Designing a minibinder against an Acinetobacter hemerythrin domain-containing protein

An arginine set between two glutamates is the landmark of this site on a hemerythrin domain-containing protein from Acinetobacter. Beside it runs a largely helical surface of hydrophobic and polar side chains.

The target sequence is: MNSIILFFQKLFGIFKASSQQLQAEHTSNINQSTSAISYSEQLIPALKHDHQALINLYGQISYYILSQKYDAIQQNLDTLKTEFNRHIMQENVSFYCYLEQKFIQNPEQLETIKFYRKEMNGISHAFIKFIKKWQTTAICDDNIEEFRTEYETIGQVLAQRINQEEDHLYTMYQPS

The starting binder, 64 residues long, is: MKLTEEEKAVLALALLSQAQSYKREGGHDEIIEELKEIIEKIISSLSPKNQRAMRPVQIFAKAL

Computed backbone of the complex, before any changes:
């Protein structure tokens, strides 16, 4: 497990809370469309495209920090929150639910998938907490250093998670 | 002619977006690596304060 991810988990305590929330959310979603979740050859390309859009939105904040256009950061955070939530919802409902159904007869693989889903929800919670903090806190010269530090740290976590998903987790998504 | 710090940031972001587009198309590995190198040079030429602001962009580019 990457030390940056462990750092966030220890610092915010979010991993445990997000894991419990994720289990409840997963259970409630089963009642609506579990039998309707089928393989879609379009899912992984769509999720990867979402990642590129999120990277671009997140990276634009670097320009606004550098150019001291702090009002633009908060508008960017609004868009980023919306797109991130939509991406995570699709990932939970389409990707993880499909894999958990597919591997229901493989206890070891199922536990691994549930563990990764639990980790993602912890990272997601930390990310949304970062966004909500700075949506409601005016960014100015007095606090820009605090914002910059959190922005940099969250960016490292996002990059590592996106790489884990694209290089490993998403390759588990196969037809049958 | 010298680029301002803001112009360098805009350029690095534009190159990151273009490298992502090449990666989606596939078959552009050599130009993607060239773009990643240029992004690194641009970011490394910034003041220390602005290099720190651009670090997420640097990390995303390295991951391509």

The binder meets the target with its first and third helices. Each variant is made from the best design so far, called the incumbent, and compared with it. All structures and binding outcomes here are computational predictions, and none has been measured.

Q: In the binder's first helix, Arg24 lies against target His49 and hydrogen-bonds to Gln52. In its third, Arg52 forms salt bridges with target Glu145 and Glu152 and a hydrogen bond with Thr149, close to Arg148. What does Arg24Leu + Arg52Glu do?

A: Predicted binding is greatly improved, and this variant becomes the incumbent. Leu24 rests on target Lys48 and His49, while Glu52 forms a salt bridge with target Arg148. Turning repulsion into attraction there may outweigh the nearby negative charge of Glu145, though neither edit is tested alone.

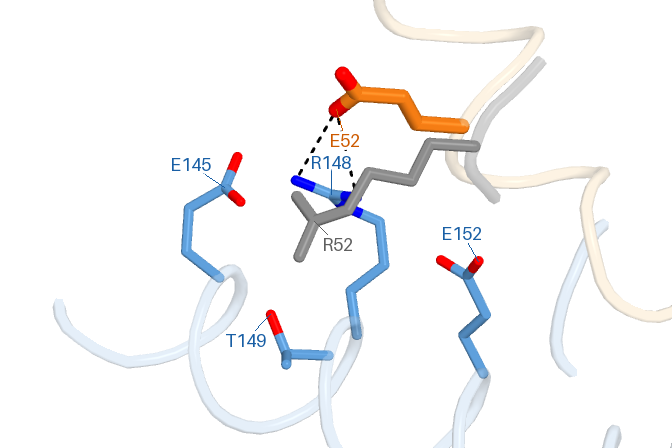
Arg52Glu is shown near target Glu145, Arg148 and Glu152, with the old side chain gray, the new one orange and target residues blue. Each close-up shows one of several predicted models, with close polar atoms joined by dashes; only those that persist from model to model count as bonds in the text.

Q: Binder Leu24 now touches target Lys48 and His49, and Glu52 pairs with target Arg148. How does Leu24Lys + Glu52Gly compare?

A: It ranks far lower. Lys24 hydrogen-bonds to target His49, but Gly52 has no side chain for the salt bridge, and hydrogen bonds to target Gln52, Asn56 and Asn163 disappear elsewhere. Glycine may also loosen the third helix.

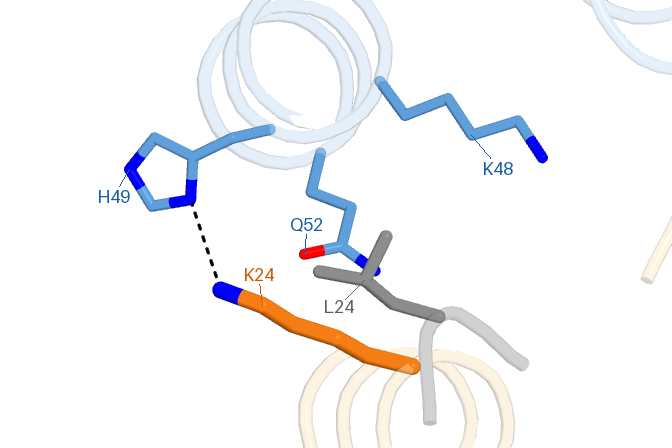
Leu24Lys is shown with target Lys48, His49 and Gln52.

Q: What follows from Leu24Asp + Asn50Tyr, which replaces the leucine on target Lys48 and His49 and a third-helix asparagine on target Leu66?

A: The variant is much less likely to bind, by the model. It cannot be placed reliably on the target, so there are no trustworthy contacts to explain the loss.

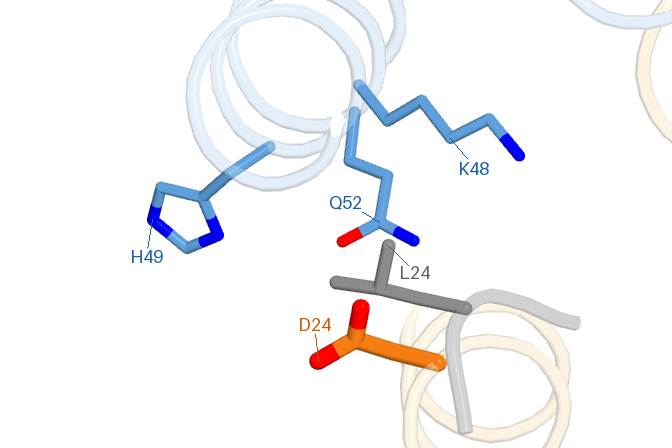
Leu24Asp is shown beside target Lys48, His49 and Gln52.

Q: Ala9, in the binder's first helix, touches target Leu66, and Val57, in its third, lies over target Gly59. What happens with Ala9Asn + Val57Ile?

A: Predicted affinity falls sharply. Asn9 hydrogen-bonds to target Ser62 and touches Tyr63 and Leu66, while Ile57 stays on target Gly59. The first helix loses contacts with target Ile55, Asn56 and Gln60, suggesting that added bulk disturbs a close fit.

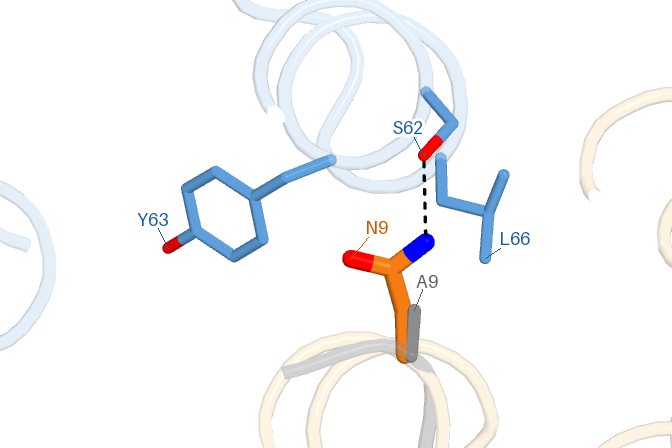
Ala9Asn is shown with target Ser62, Tyr63 and Leu66, the old binder overlaid on the new pose.

Q: Binder Asn50 sits on target Leu66, and Pro56, also in the third helix, on target Tyr151 and Glu152. Where does Asn50Trp + Pro56Ile rank?

A: Far below the incumbent. Trp50 keeps the Leu66 contact and Ile56 reaches target Tyr58, Tyr151 and Gly155, but binder Glu6 and Ala9 leave Leu66. The large tryptophan may crowd the first helix away.

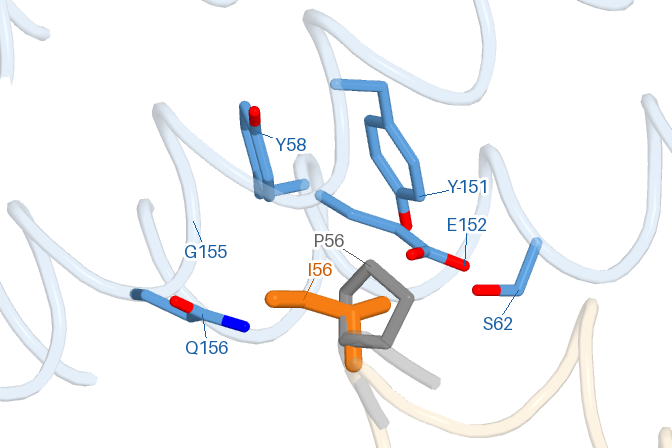
Pro56Ile is shown among target Tyr58, Tyr151, Glu152 and Gly155.

Q: In the binder's first helix, Gln20 touches target Gln52 and Ile55 and hydrogen-bonds to Asn56. Binder Glu52 pairs with target Arg148. How does Gln20Leu + Glu52Tyr fare?

A: It is expected to be a weaker binder. Leu20 retains the packing, and Tyr52 leans on target Arg148 and hydrogen-bonds to Thr149. These contacts apparently do not make up for the lost Asn56 bond and salt bridge.

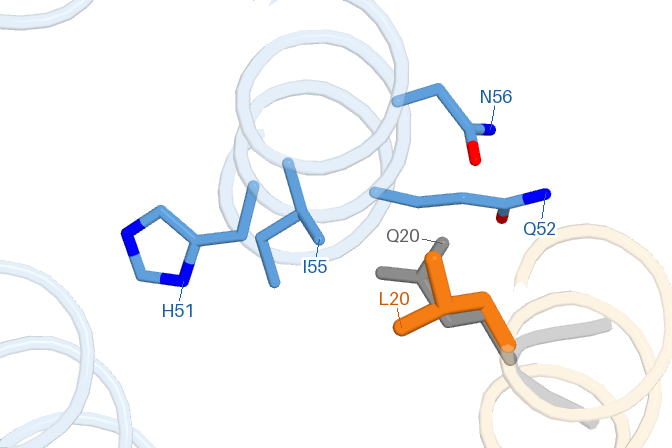
Gln20Leu is shown with target Gln52, Ile55 and Asn56.

Q: Gln20Asn + Leu24Ile shortens the amide facing target Gln52, Ile55 and Asn56, and reshapes the side chain on target Lys48 and His49. What is the effect?

A: Predicted binding is greatly reduced. Ile24 keeps both neighbours and adds target Gln52, but Asn20 reaches only Gln52. The shorter reach may matter, as may the lower helix preference of both new residues.

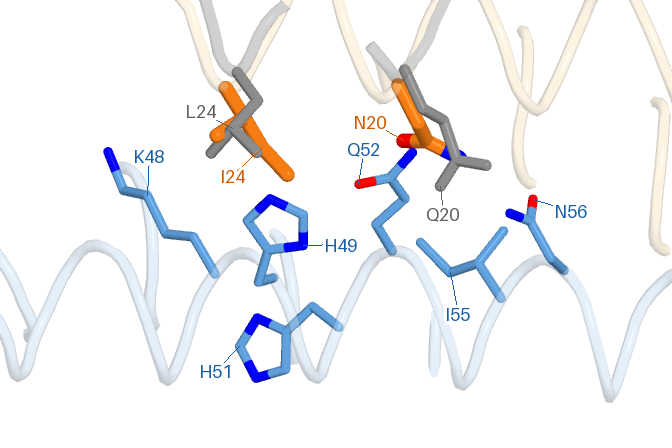
Gln20Asn + Leu24Ile is shown with target Lys48, His49, Gln52, Ile55 and Asn56.

Q: On the binder's first helix, Glu5 only grazes target Leu66, and Leu16 only grazes target Ile55. What comes of Glu5Ile + Leu16Val?

A: The variant ranks much lower. Ile5 settles on target Leu66, but binder Glu6 and Ala9 lose it, and Val16 makes no lasting contact. Residues at the margin may influence how the whole helix sits.

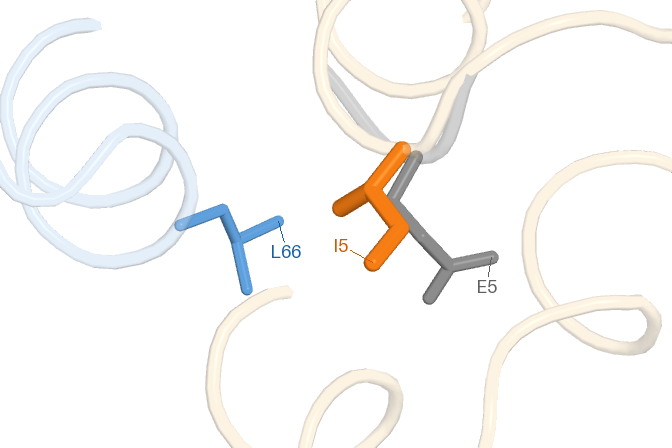
Glu5Ile is shown with target Leu66, the old binder overlaid on the new pose.

Q: Binder Asn50 touches target Leu66, and Val57 covers target Gly59. What does the model make of Asn50Phe + Val57Tyr?

A: It finds binding far less likely and gives no dependable arrangement of the pair. Glycine lets a partner helix come close, so a tyrosine opposite it may not fit, although Phe50 could also be responsible.

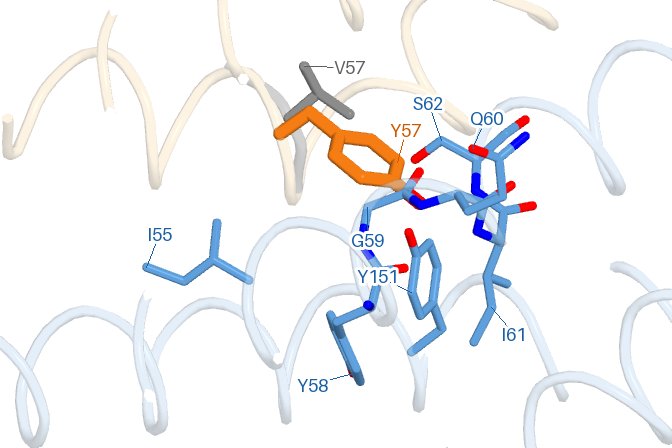
Val57Tyr is shown near target Tyr58, Gly59 and Ser62, the variant overlaid on the incumbent's pose.

Q: With binder Gln20 against target Gln52, Ile55 and Asn56, and third-helix Arg55 against target Glu152, how does Gln20Phe + Arg55Leu perform?

A: Predicted affinity drops steeply. Phe20 still touches target Gln52 and Ile55, and Leu55 still touches target Glu152. The cost may lie in giving up both the Asn56 hydrogen bond and a positive charge beside a glutamate.

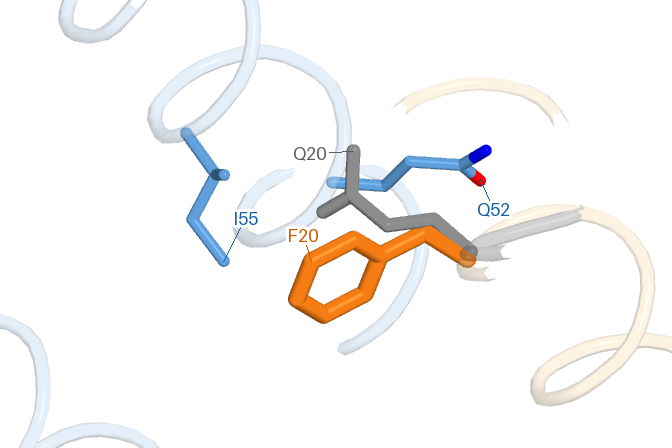
Gln20Phe is shown with target Gln52 and Ile55, the old binder overlaid on the new pose.

Q: Met54, in the binder's third helix, lies across target Ser62 and Leu66, while Gln20 meets target Gln52, Ile55 and Asn56. What about Gln20Asn + Met54Pro?

A: This is expected to be a much weaker binder. Asn20 again reaches only target Gln52, Pro54 hardly meets target Ser62, and binder Ala53 loses its backbone hydrogen bond to that serine. Proline lacks a backbone amide hydrogen and may distort the helix here.

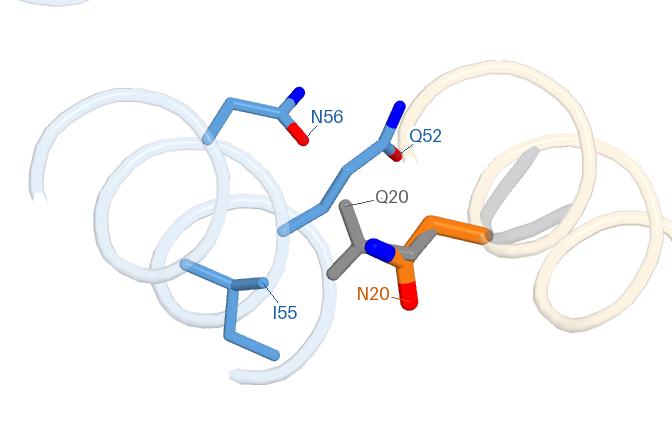
Gln20Asn is shown with target Gln52, Ile55 and Asn56, the old binder overlaid on the new pose.

Q: Phe60, in the binder's third helix, nestles among target Ile55, Tyr58 and Ala159, and Leu24 rests on target Lys48 and His49. How does Leu24Phe + Phe60Tyr rank?

A: It ranks lower, and the binder shifts. Phe24 touches only target His49, while Tyr60 keeps target Ile55 but trades Tyr58 and Ala159 for Ile162. The added hydroxyl may suit this largely hydrophobic patch poorly.

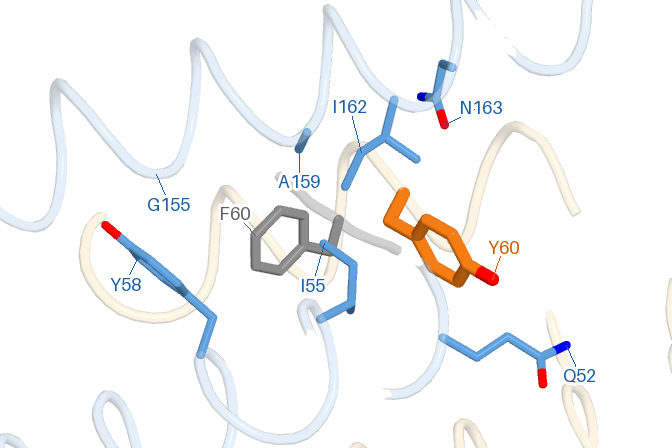
Phe60Tyr is shown among target Ile55, Tyr58, Ala159 and Ile162.

Q: Binder Glu52 bridges to target Arg148, and Arg55 lies against target Glu152. What does Glu52Trp + Arg55Val bring?

A: Predicted binding is reduced. Trp52 and Val55 touch those same partners, but neither is charged and the salt bridge is gone. This patch seems to prefer complementary charges to packing alone.

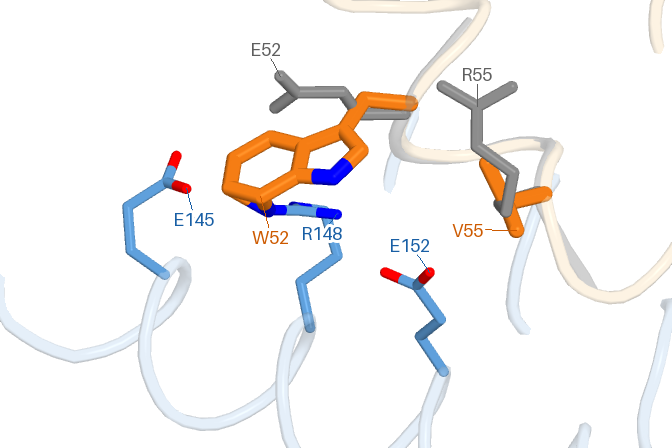
Glu52Trp + Arg55Val is shown with target Glu145, Arg148 and Glu152.

Q: Leu16Ile + Arg55Ser changes the leucine that brushes target Ile55 and the arginine on target Glu152. Which way does the prediction go?

A: The variant ranks far lower. Ile16 has no persistent contact, and Ser55 hydrogen-bonds to target Gln156 instead of touching Glu152. First-helix contacts with target Asn56, Gln60 and Leu66 are lost too, which probably outweighs the gains.

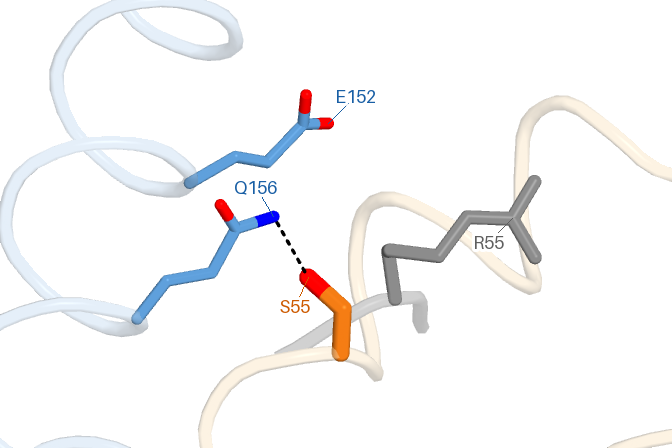
Arg55Ser is shown with target Glu152 and Gln156.

Q: Binder Gln20 meets target Gln52, Ile55 and Asn56, and Met54 covers target Ser62 and Leu66. What results from Gln20Asp + Met54Ala?

A: Binding becomes much less likely, by the model, and no reliable placement emerges. Shortening two interface side chains plausibly removes support from both helices, but there are no contacts to confirm this.

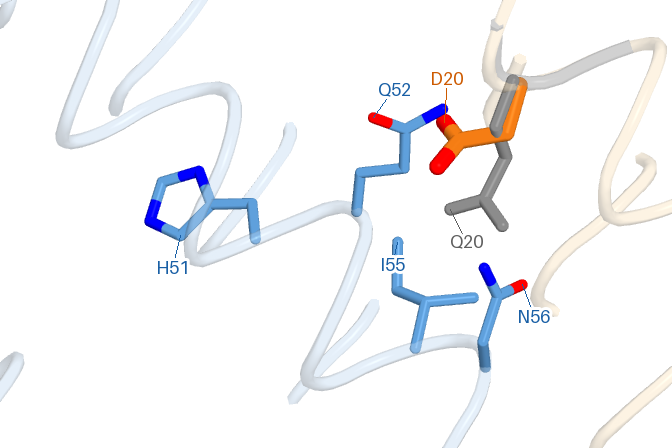
Gln20Asp is shown near target Gln52, Ile55 and Asn56, the variant overlaid on the incumbent's pose.

Q: Binder Glu5 skims target Leu66, and Pro56 touches target Tyr151 and Glu152. How does Glu5Arg + Pro56Val compare?

A: Predicted affinity rises, and this variant becomes the incumbent. Arg5 lies on target Leu66 and hydrogen-bonds to its backbone, while Val56 adds target Tyr58 to the proline's partners. These gains may outweigh contacts lost by binder Glu6 and Val57. Isoleucine at binder position 56 also reaches Tyr58, so that earlier loss may reflect its greater size or the accompanying Trp50.

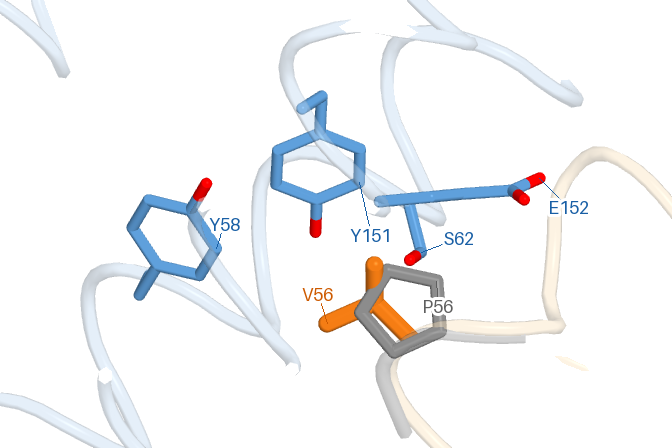
Pro56Val is shown with target Tyr58, Ser62, Tyr151 and Glu152.

Q: Binder Arg5 now bonds to the backbone of target Leu66, while Ser45, in the binder's second helix, has no regular target contact. What does Arg5Asp + Ser45Lys do?

A: Predicted binding is essentially unchanged, and the incumbent stays. Asp5 scarcely reaches Leu66 and Lys45 remains off the interface, but binder Glu6 regains target Leu66 and Ser67. The arginine's bond seems dispensable, perhaps because Glu6 compensates.

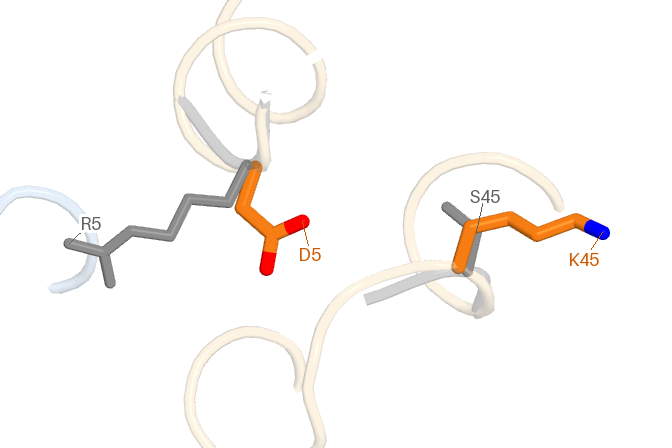
Arg5Asp + Ser45Lys is shown with the old binder overlaid on the new pose and no target residue near enough to draw.

Q: In the binder's third helix, Ala53 touches target Ile65 and Leu66 and makes a backbone hydrogen bond to Ser62. Binder Phe60 contacts target Ile55, Tyr58, Gly59, Gly155 and Ala159. How does Ala53Glu + Phe60Glu fare?

A: It ranks far lower, and the model cannot settle on a bound position. Both edits put charge against largely hydrophobic surface, where shedding water is likely to be costly.

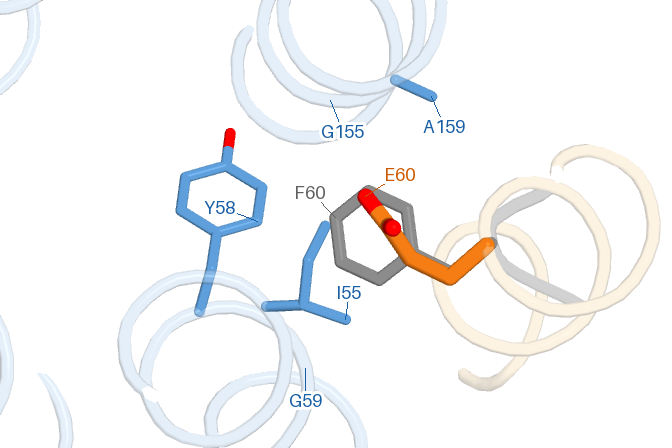
Phe60Glu is shown among target Ile55, Tyr58 and Ala159, the variant overlaid on the incumbent's pose.

Q: In this incumbent, Gln20 touches target Gln52 and Ile55 without bonding to Asn56, and Leu24 rests on target Lys48 and His49. What happens with Gln20Met + Leu24Asp?

A: It ranks about level, so the incumbent is kept. Met20 preserves the packing, Asp24 only brushes target Lys48 and Gln52, and binder Ser21 loses its hydrogen bond to Gln52. Long, flexible methionine may stand in for glutamine. Either Leu24 matters little here, or Met20 offsets its loss.

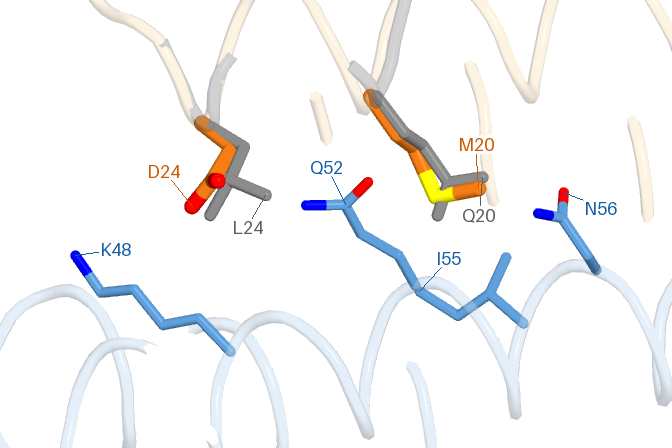
Gln20Met + Leu24Asp is shown with target Lys48, Gln52, Ile55 and Asn56, the old binder overlaid on the new pose.

The best design overall carries Glu5Arg + Arg24Leu + Arg52Glu + Pro56Val. It ranks far higher than the start, and its interface is predicted with confidence.

Its sequence is: MKLTREEKAVLALALLSQAQSYKLEGGHDEIIEELKEIIEKIISSLSPKNQEAMRVVQIFAKAL

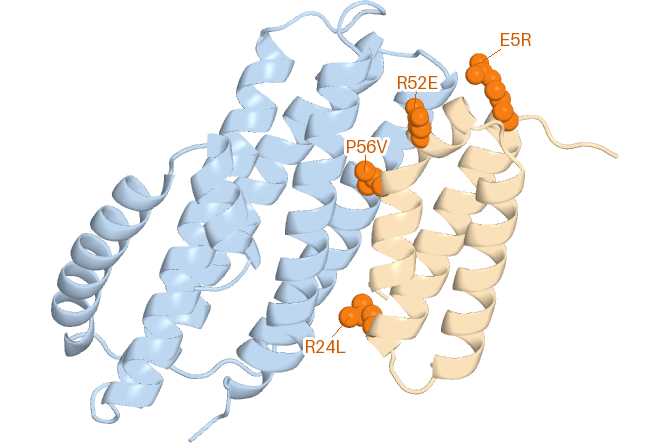
The whole final complex is shown with the target pale blue, the binder pale orange and side chains that differ from the start as orange spheres.

Because the edits come in pairs, what this target wants at any single position is an inference. On the third helix, the predictions favor complementary charges, with binder Glu52 facing target Arg148 and binder Arg55 facing target Glu152. They also favor hydrophobic side chains of fitting size: Phe60 among target Ile55, Tyr58 and Ala159, Val56 against target Tyr58 and Tyr151, and small Ala53 and longer Met54 by target Ser62 and Leu66.

On the first helix, they favor small Ala9 beside target Leu66, leucine at position 16, and a long, flexible glutamine or methionine at position 20 against target Gln52 and Ile55. Binder positions 5 and 24 can accept other residues, depending on the accompanying edit. The predictions argue against aromatic residues at binder position 50, extra bulk at 57, proline or alanine at 54, uncharged replacements at 52 and 55, and negative charges at 53 and 60.